The target is a RapZ C-terminal domain-containing protein from Actinomycetes, possibly represented here by a single domain. Its site is a largely helical surface, addressed by a 94-residue minibinder. All structures and outcomes below are computed predictions, and none is a laboratory measurement.

Target sequence: MSRLIEVSSFGFGHDPAPAAHDVRDLRPFRDPHLSPEFRHMTAKDLKVRRTVMATPGVVNLVVSVLASVDAYLDAEYEGPVRIAVGCTGGRHRAPTVAIALHAVMSGFVDTARDMHPSLGALGVSYLGRGLSVSLSHRDIDKPVIQR

Starting binder: LRHRFFRYHRRFARRILRRILADAGVSDESADEFYRKFIRSASEVLRRAADGSVDVDEEFEKLLRRYRRFLRGLSEEAIEALRLLFRVSATAAA

Computed backbone of the complex, before any changes:
Amino acid sequence: MSRLIEVSSFGFGHDPAPAAHDVRDLRPFRDPHLSPEFRHMTAKDLKVRRTVMATPGVVNLVVSVLASVDAYLDAEYEGPVRIAVGCTGGRHRAPTVAIALHAVMSGFVDTARDMHPSLGALGVSYLGRGLSVSLSHRDIDKPVIQR
Amino acid sequence: LRHRFFRYHRRFARRILRRILADAGVSDESADEFYRKFIRSASEVLRRAADGSVDVDEEFEKLLRRYRRFLRGLSEEAIEALRLLFRVSATAAA
């Protein structure tokens, strides 16, 4: 029986964090929205995903979350493991990290590699694990939050 | 609470490292030997980083040079995944 991992992204500026076992706040990491060229793009664009993944500390956070998932999988609880990642608007940083987590744990090696070189080999390491991973983006299509 | 997370991190790191090395044709015995040196080096980096006397990336490069023949089957991308894993292991607070 495969274990279910539910990965979601959200924006703290829209609604409170969803219920999850591990909630990560990405607001401390550099916001691509501050660059004019990315203002009207989202993590649906590979350029945004690559920029976010190149931000100092972000790939380390991805690895930290992967390790926490293993901890929850070893726990007595046998239901879905729920991971939520948030940033201010839920359009750039949070959906990117959610996509990276989903790609790695699903063994979608090409998707992971396209975002960051280190994620390709990590994705290969998940082949055969039998994890079932879902991905949702609560706020990715919502309007840009004005200051 | 740090001790619990550190223990799970080491188990996670061992699992990932073994799978990367197995994919490159490294035997389980050799992978375990490399893991022990890998985690010992990362732990030493962590201990020395408190006094600012160590370059994490240089210590990883030393490990690669020492085990060059053993690791020659790894792709550049696999080596970068090991580098990332080493950096994370060397910070303890990942």

The site spans target residues 59–74 and 113–129, mixing small and nonpolar side chains with charged Asp70, Asp74, Arg113 and Arg129. Residues named outside those ranges, including all mutated positions, are the binder's. It meets the site with helix 1 (including positions 5–23) and helix 4 (including 77–91). Each mutant is built on, and compared with, the best design so far, called the working design.

The first mutant is E77D/E80R. Glu77 forms a salt bridge with target Arg113 and contacts Gly120 and Ala121, while Glu80 shares a backbone hydrogen bond with Ser118. Scoring suggests essentially unchanged binding, and the starting design stays. The shorter Asp77 holds only Arg113, and Arg80 rests on Pro117, so the lost contacts appear minor or compensated.

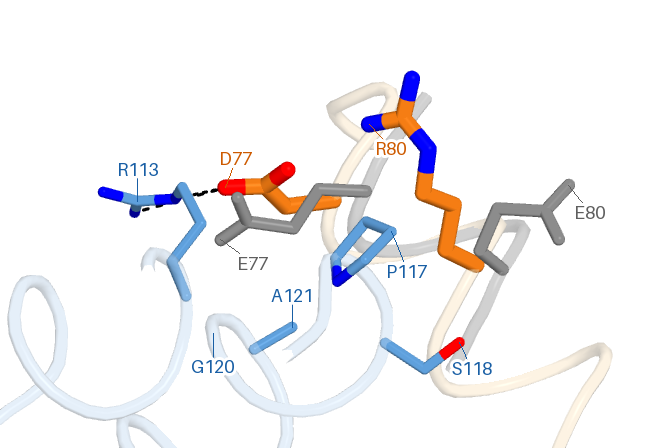
E77D/E80R near target Arg113, Pro117 and Ser118, with old side chains gray, new ones orange and target residues blue. In every panel, a dashed line is a polar contact in that particular model; only those that persist from model to model count as bonds in the text.

In I20L/D23V, the original residues graze target Ala121 and Val124, respectively. The predicted effect is favorable, and this becomes the working design. Leu20 settles against Ala121, while Val23 remains peripheral. Closer packing or removal of a charge beside a nonpolar patch could be responsible.

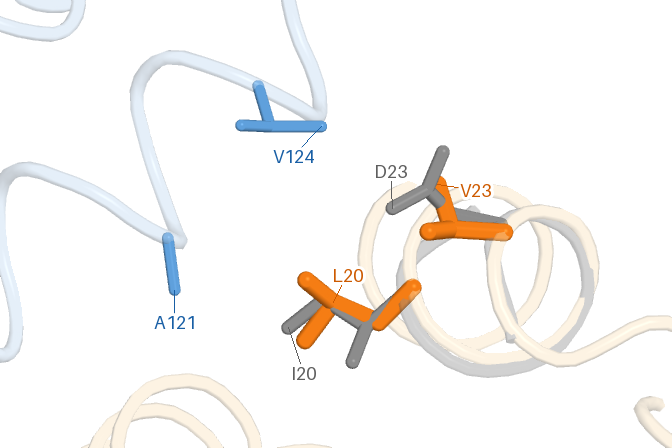
I20L/D23V beside target Ala121 and Val124.

H9L/I16V/A78S alters His9, which has no stable contact, Ile16, which lies on target Ser125 and Tyr126, and Ala78, which skims Ala121. Following these mutations, the binder is predicted to bind more strongly, and all three are kept. Val16 contacts Leu122 and Ser125, and Leu9 and Ser78 touch the target only lightly. Phe5 gains contact with Ser64 and Arg15 packs against Asp70, suggesting that helix 1 seats better.

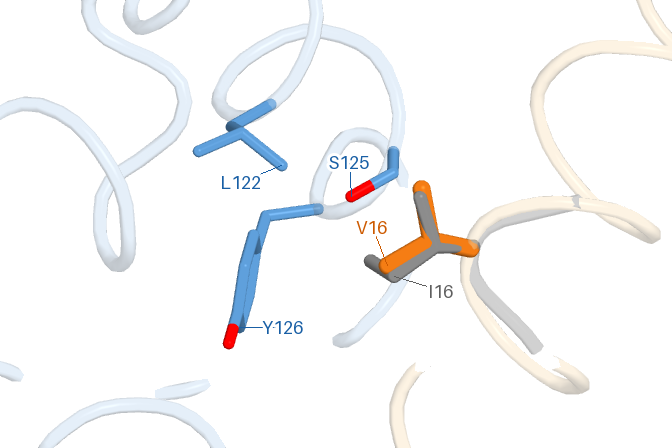
I16V with target Leu122, Ser125 and Tyr126.

Y8F/E77D changes Tyr8, which covers target Ala71, and Glu77, which lies along Arg113, Gly120 and Ala121. Set against the working design, this mutant is a weaker predicted binder and is dropped. Phe8 adds Ala67, but Asp77 retains only its salt bridge and Phe5 leaves Ser64. The losses may outweigh the gain, though neither mutation is isolated.

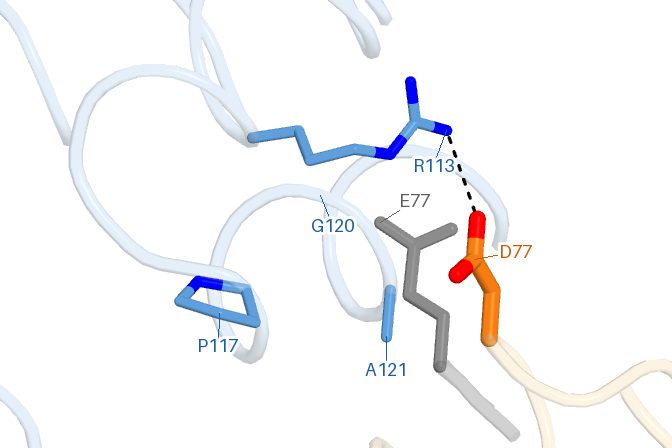
E77D with target Arg113, Gly120 and Ala121.

F5Y/F12Y/L20S involves Phe5 on target Ser64, Phe12 on Val63, Leu66 and Ala67, and Leu20, now on Val124. Modelling suggests much poorer binding, and the mutant is discarded. Tyr5 and Ser20 disengage, whereas Tyr12 keeps its partners, reaches Asp70 and hydrogen-bonds to Tyr126. The new bond may not repay the lost packing and the cost of shielding a hydroxyl from water.

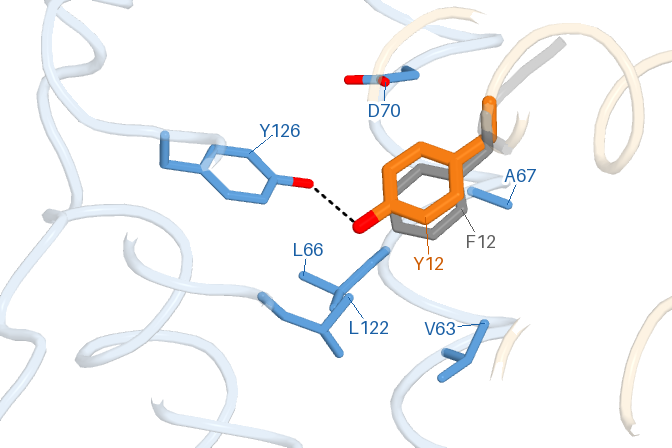
F12Y among target Val63, Leu66, Ala67, Asp70 and Tyr126.

R15H/L85K replaces Leu85, which brushes target Val63, and Arg15, which forms a salt bridge with Asp70 and hydrogen bonds with Tyr126 and the Ser125 backbone, despite lying near the like-charged Arg129. The computed effect is strongly unfavorable, and neither is retained. No reliable binding geometry emerges. Histidine, shorter and mostly neutral, probably cannot sustain that network, and Lys85 may put charge near a nonpolar surface.

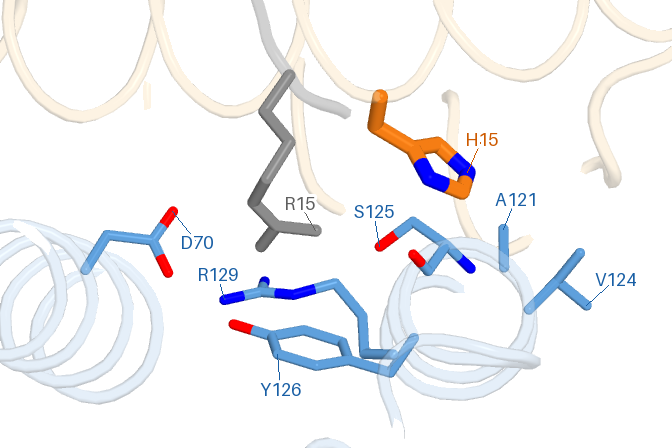
R15H laid onto the earlier design's pose, near target Asp70, Ser125, Tyr126 and Arg129.

F5D/R11N targets Phe5, against target Ser64, and Arg11, paired with Asp74. With these mutations, predicted binding is about as strong as before, and the working design stands. Asp5 only grazes Ser64 and Asn11 loses the salt bridge, while Tyr8 gains Ala67. Both original contacts seem dispensable.

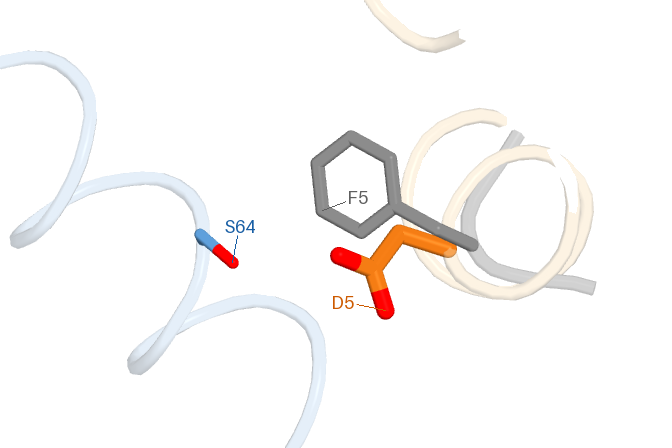
F5D beside target Ser64.

F12T/V16T changes Phe12, on target Val63, Leu66 and Ala67, and Val16, on Leu122 and Ser125. The mutant is expected to be a far weaker binder and is set aside. Its placement is uncertain, but threonines would plausibly remove nonpolar bulk and bring hydroxyls into the middle of the interface.

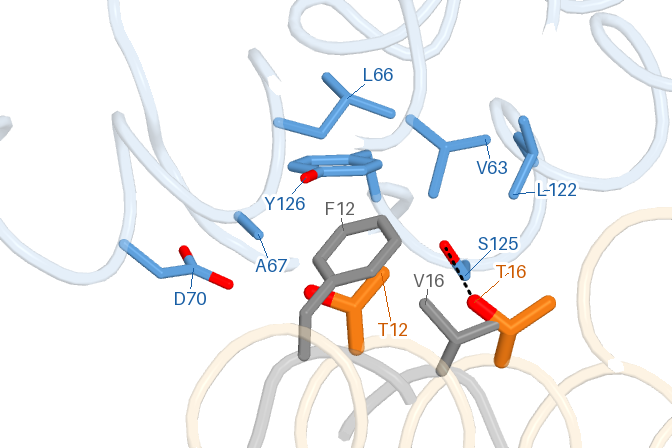
F12T/V16T with target Val63, Leu66, Ala67, Leu122 and Ser125.

In L20A/L84F, the outgoing leucines contact target Val124 (Leu20) and Val59, Val63 and Ser118 (Leu84). Scoring suggests much poorer binding, so both leucines stay. The complex cannot be modelled with confidence. Alanine may be too short to reach Val124, and a rigid ring may crowd the valines opposite position 84.

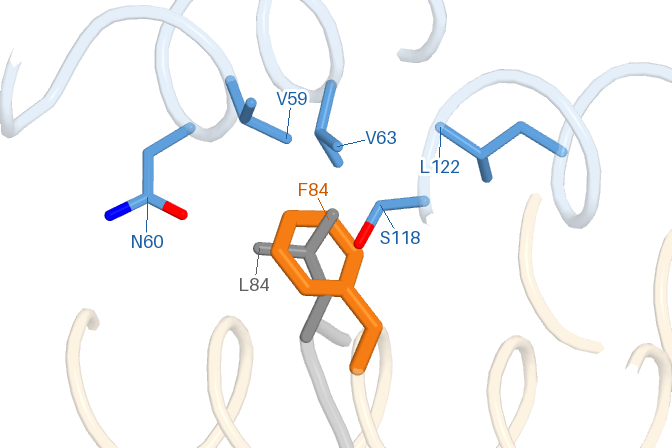
L84F near target Val59, Val63 and Ser118.

R15I/V88S changes Arg15, with its network around target Asp70, and Val88, which rests on Asn60 and Val63. The prediction is strongly unfavorable, and the mutant is rejected. Ile15 makes only glancing contact with Asp70 and Arg129, and Ser88 trades its packing for a hydrogen bond to Asn60. Phe5 also loses Ser64, and Phe12 loses Val63. As with R15H, loss of the arginine's polar bonds is a likely contributor.

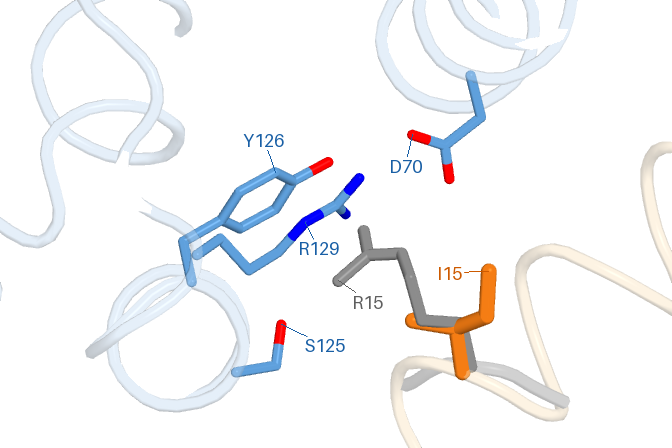
R15I with target Asp70, Ser125, Tyr126 and Arg129.

Y8L/F12L/V23L places leucine at Tyr8 (on target Ala71), Phe12 (on Val63, Leu66 and Ala67) and Val23 (near Val124). The resulting binder is predicted to bind about as well as before and is not adopted. Leu8 keeps Ala71, Leu12 keeps Leu66 and Ala67, and Leu23 stays marginal. Leu20 regains Ala121, while Arg15 packs less against Asp70. Positions 8 and 12 apparently do not need aromatic rings.

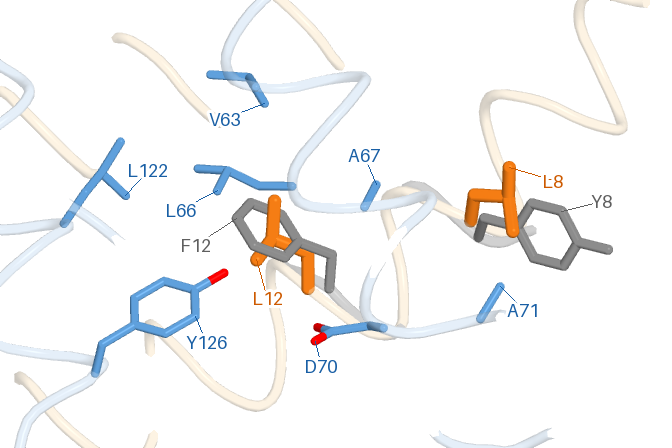
F12L and Y8L with target Val63, Leu66, Ala67 and Ala71.

Y8I/T91K alters Tyr8, on target Ala71, and Thr91, which has no lasting contact. Relative to the working design, this is a stronger predicted binder, and it takes over. Ile8 spans Ala67 and Ala71, Phe12 releases Val63, and Lys91 remains unengaged. Isoleucine may fit the flat alanine surface well, but Phe8 reached the same residues, so contacts alone do not explain the gain.

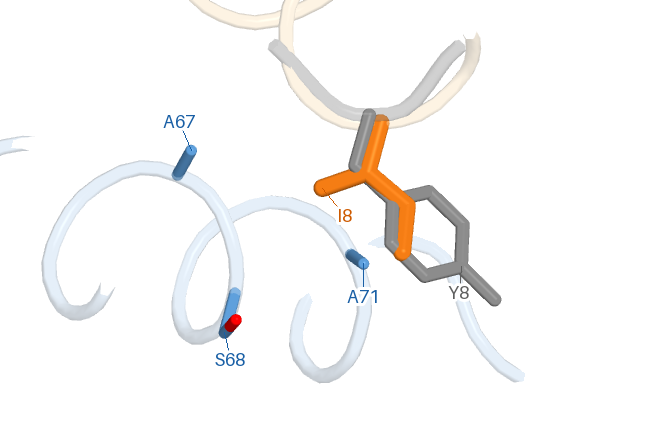
Y8I over target Ala67, Ser68 and Ala71.

F5L/L9P/R19H changes Phe5, now on target Ser64 and Ala67, Leu9, at the edge of Val63 and Ala67, and Arg19, on Ser125. Calculation suggests much poorer binding, and none is carried forward. Pro9 contacts Ala67 and His19 keeps Ser125, but Leu5 detaches, Ile8 shifts from the alanines to Val63, and Val88 loses Val63. Proline, lacking a backbone amide hydrogen, probably distorts helix 1.

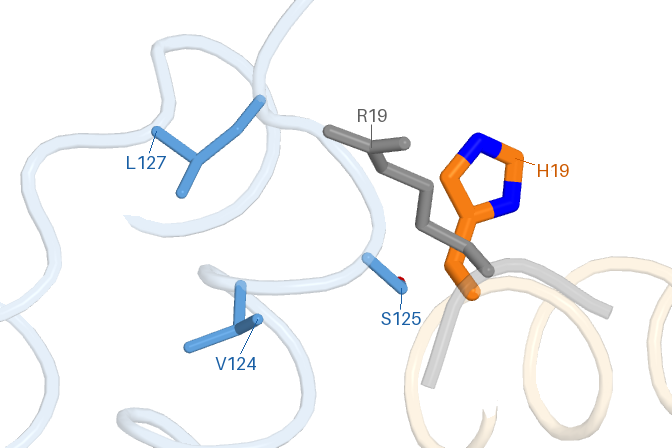
R19H near target Val124, Ser125 and Leu127.

R19F/S78W replaces Arg19, against target Ser125, and Ser78, close to Ala121. The modelled effect is strongly unfavorable, leaving the working design in place. No dependable pose is obtained. Either ring may be too bulky where the helices approach these small target residues.

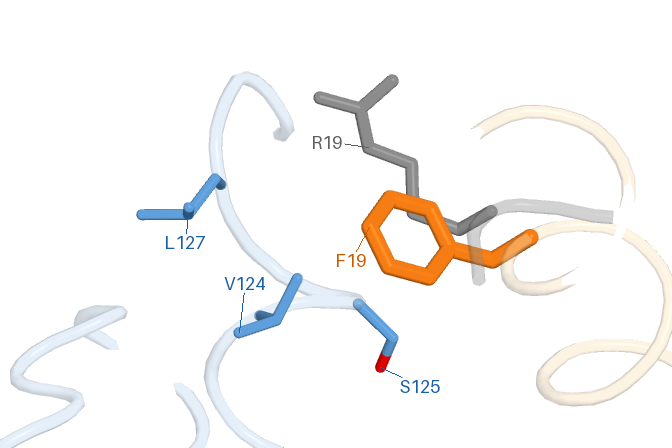
R19F laid onto the earlier design's pose, near target Val124, Ser125 and Leu127.

L17I/R19A/E77D involves Leu17, with no persistent contact, Arg19, on target Ser125, and Glu77, on Arg113 and Gly120. After these mutations, the binder is predicted to bind more strongly, and it becomes the working design. Ile17 stays off the interface, Ala19 retains Ser125, Asp77 keeps the salt bridge, and Ala81 gains Ser118. Smaller side chains may allow a closer approach, although E77D's mixed history argues against crediting it alone.

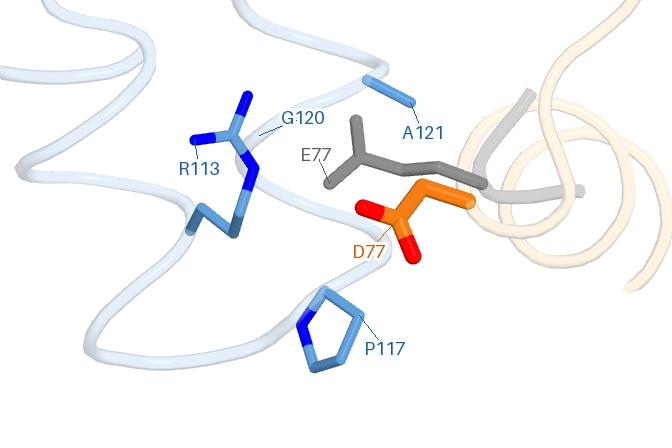
E77D with target Arg113, Pro117 and Gly120.

R11A/D28A/S78A changes Arg11, paired with target Asp74, Asp28, away from the interface in helix 2, and Ser78, beside Ala121. The mutant is a roughly equivalent predicted binder and is not kept. The salt bridge disappears, Ala28 makes no contact, and Ala78 still skims Ala121. As with R11N, this ion pair seems to add little, perhaps because water competes for it.

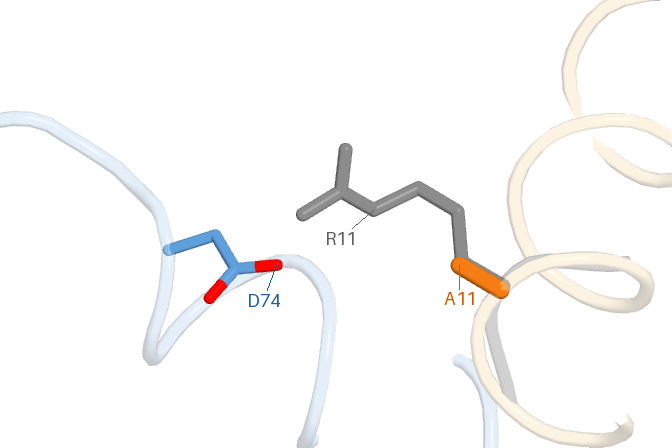
R11A opposite target Asp74.

F12Y/S78E/L84Y alters Phe12, on target Leu66 and Ala67, Ser78, near Ala121, and Leu84, on Val59 and Val63. Scoring suggests much poorer binding, and the mutant is dropped. Its position on the target is unresolved. Each mutation adds size and polarity against nonpolar residues, so any could contribute.

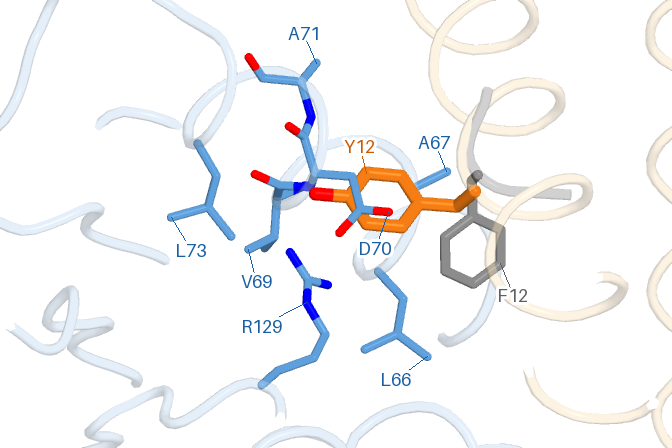
F12Y laid onto the earlier design's pose, near target Leu66, Ala67 and Asp70.

The best design overall carries Y8I/H9L/I16V/L17I/R19A/I20L/D23V/E77D/A78S/T91K. It has a confidently modelled interface and is predicted to bind far better than the starting design.

Final binder: LRHRFFRILRRFARRVIRALLAVAGVSDESADEFYRKFIRSASEVLRRAADGSVDVDEEFEKLLRRYRRFLRGLSEDSIEALRLLFRVSAKAAA

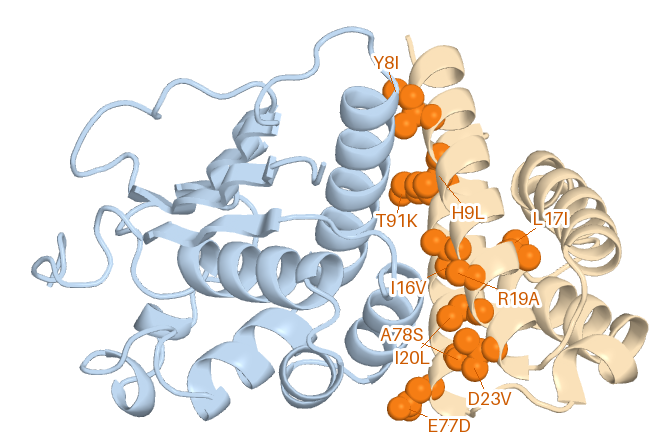
The final complex, with the target pale blue, the binder pale orange and side chains that differ from the start as orange spheres.

Since mutations were always combined, the preferences at single positions are inferences. The predictions favor a nonpolar face on helix 1: Ile8 over target Ala67 and Ala71, phenylalanine or leucine at 12 against Leu66 and Ala67, Val16 against Leu122 and Ser125, and Leu20 against Val124. Within that face they favor Arg15, bonding to target Asp70, Ser125 and Tyr126. On helix 4, they favor Leu84 and Val88 against the target surface formed by Val59, Asn60 and Val63, and an acidic residue at 77 facing Arg113.

Small side chains appear to suit binder positions 19 and 78, while the Arg11 salt bridge seems optional and position 5 gives mixed results. The predictions argue against replacing Arg15, introducing hydroxyls at 12, 16, 20 or 88, shortening Leu20, placing rings at 19, 78 or 84, adding charge at 78 or 85, and putting proline within helix 1.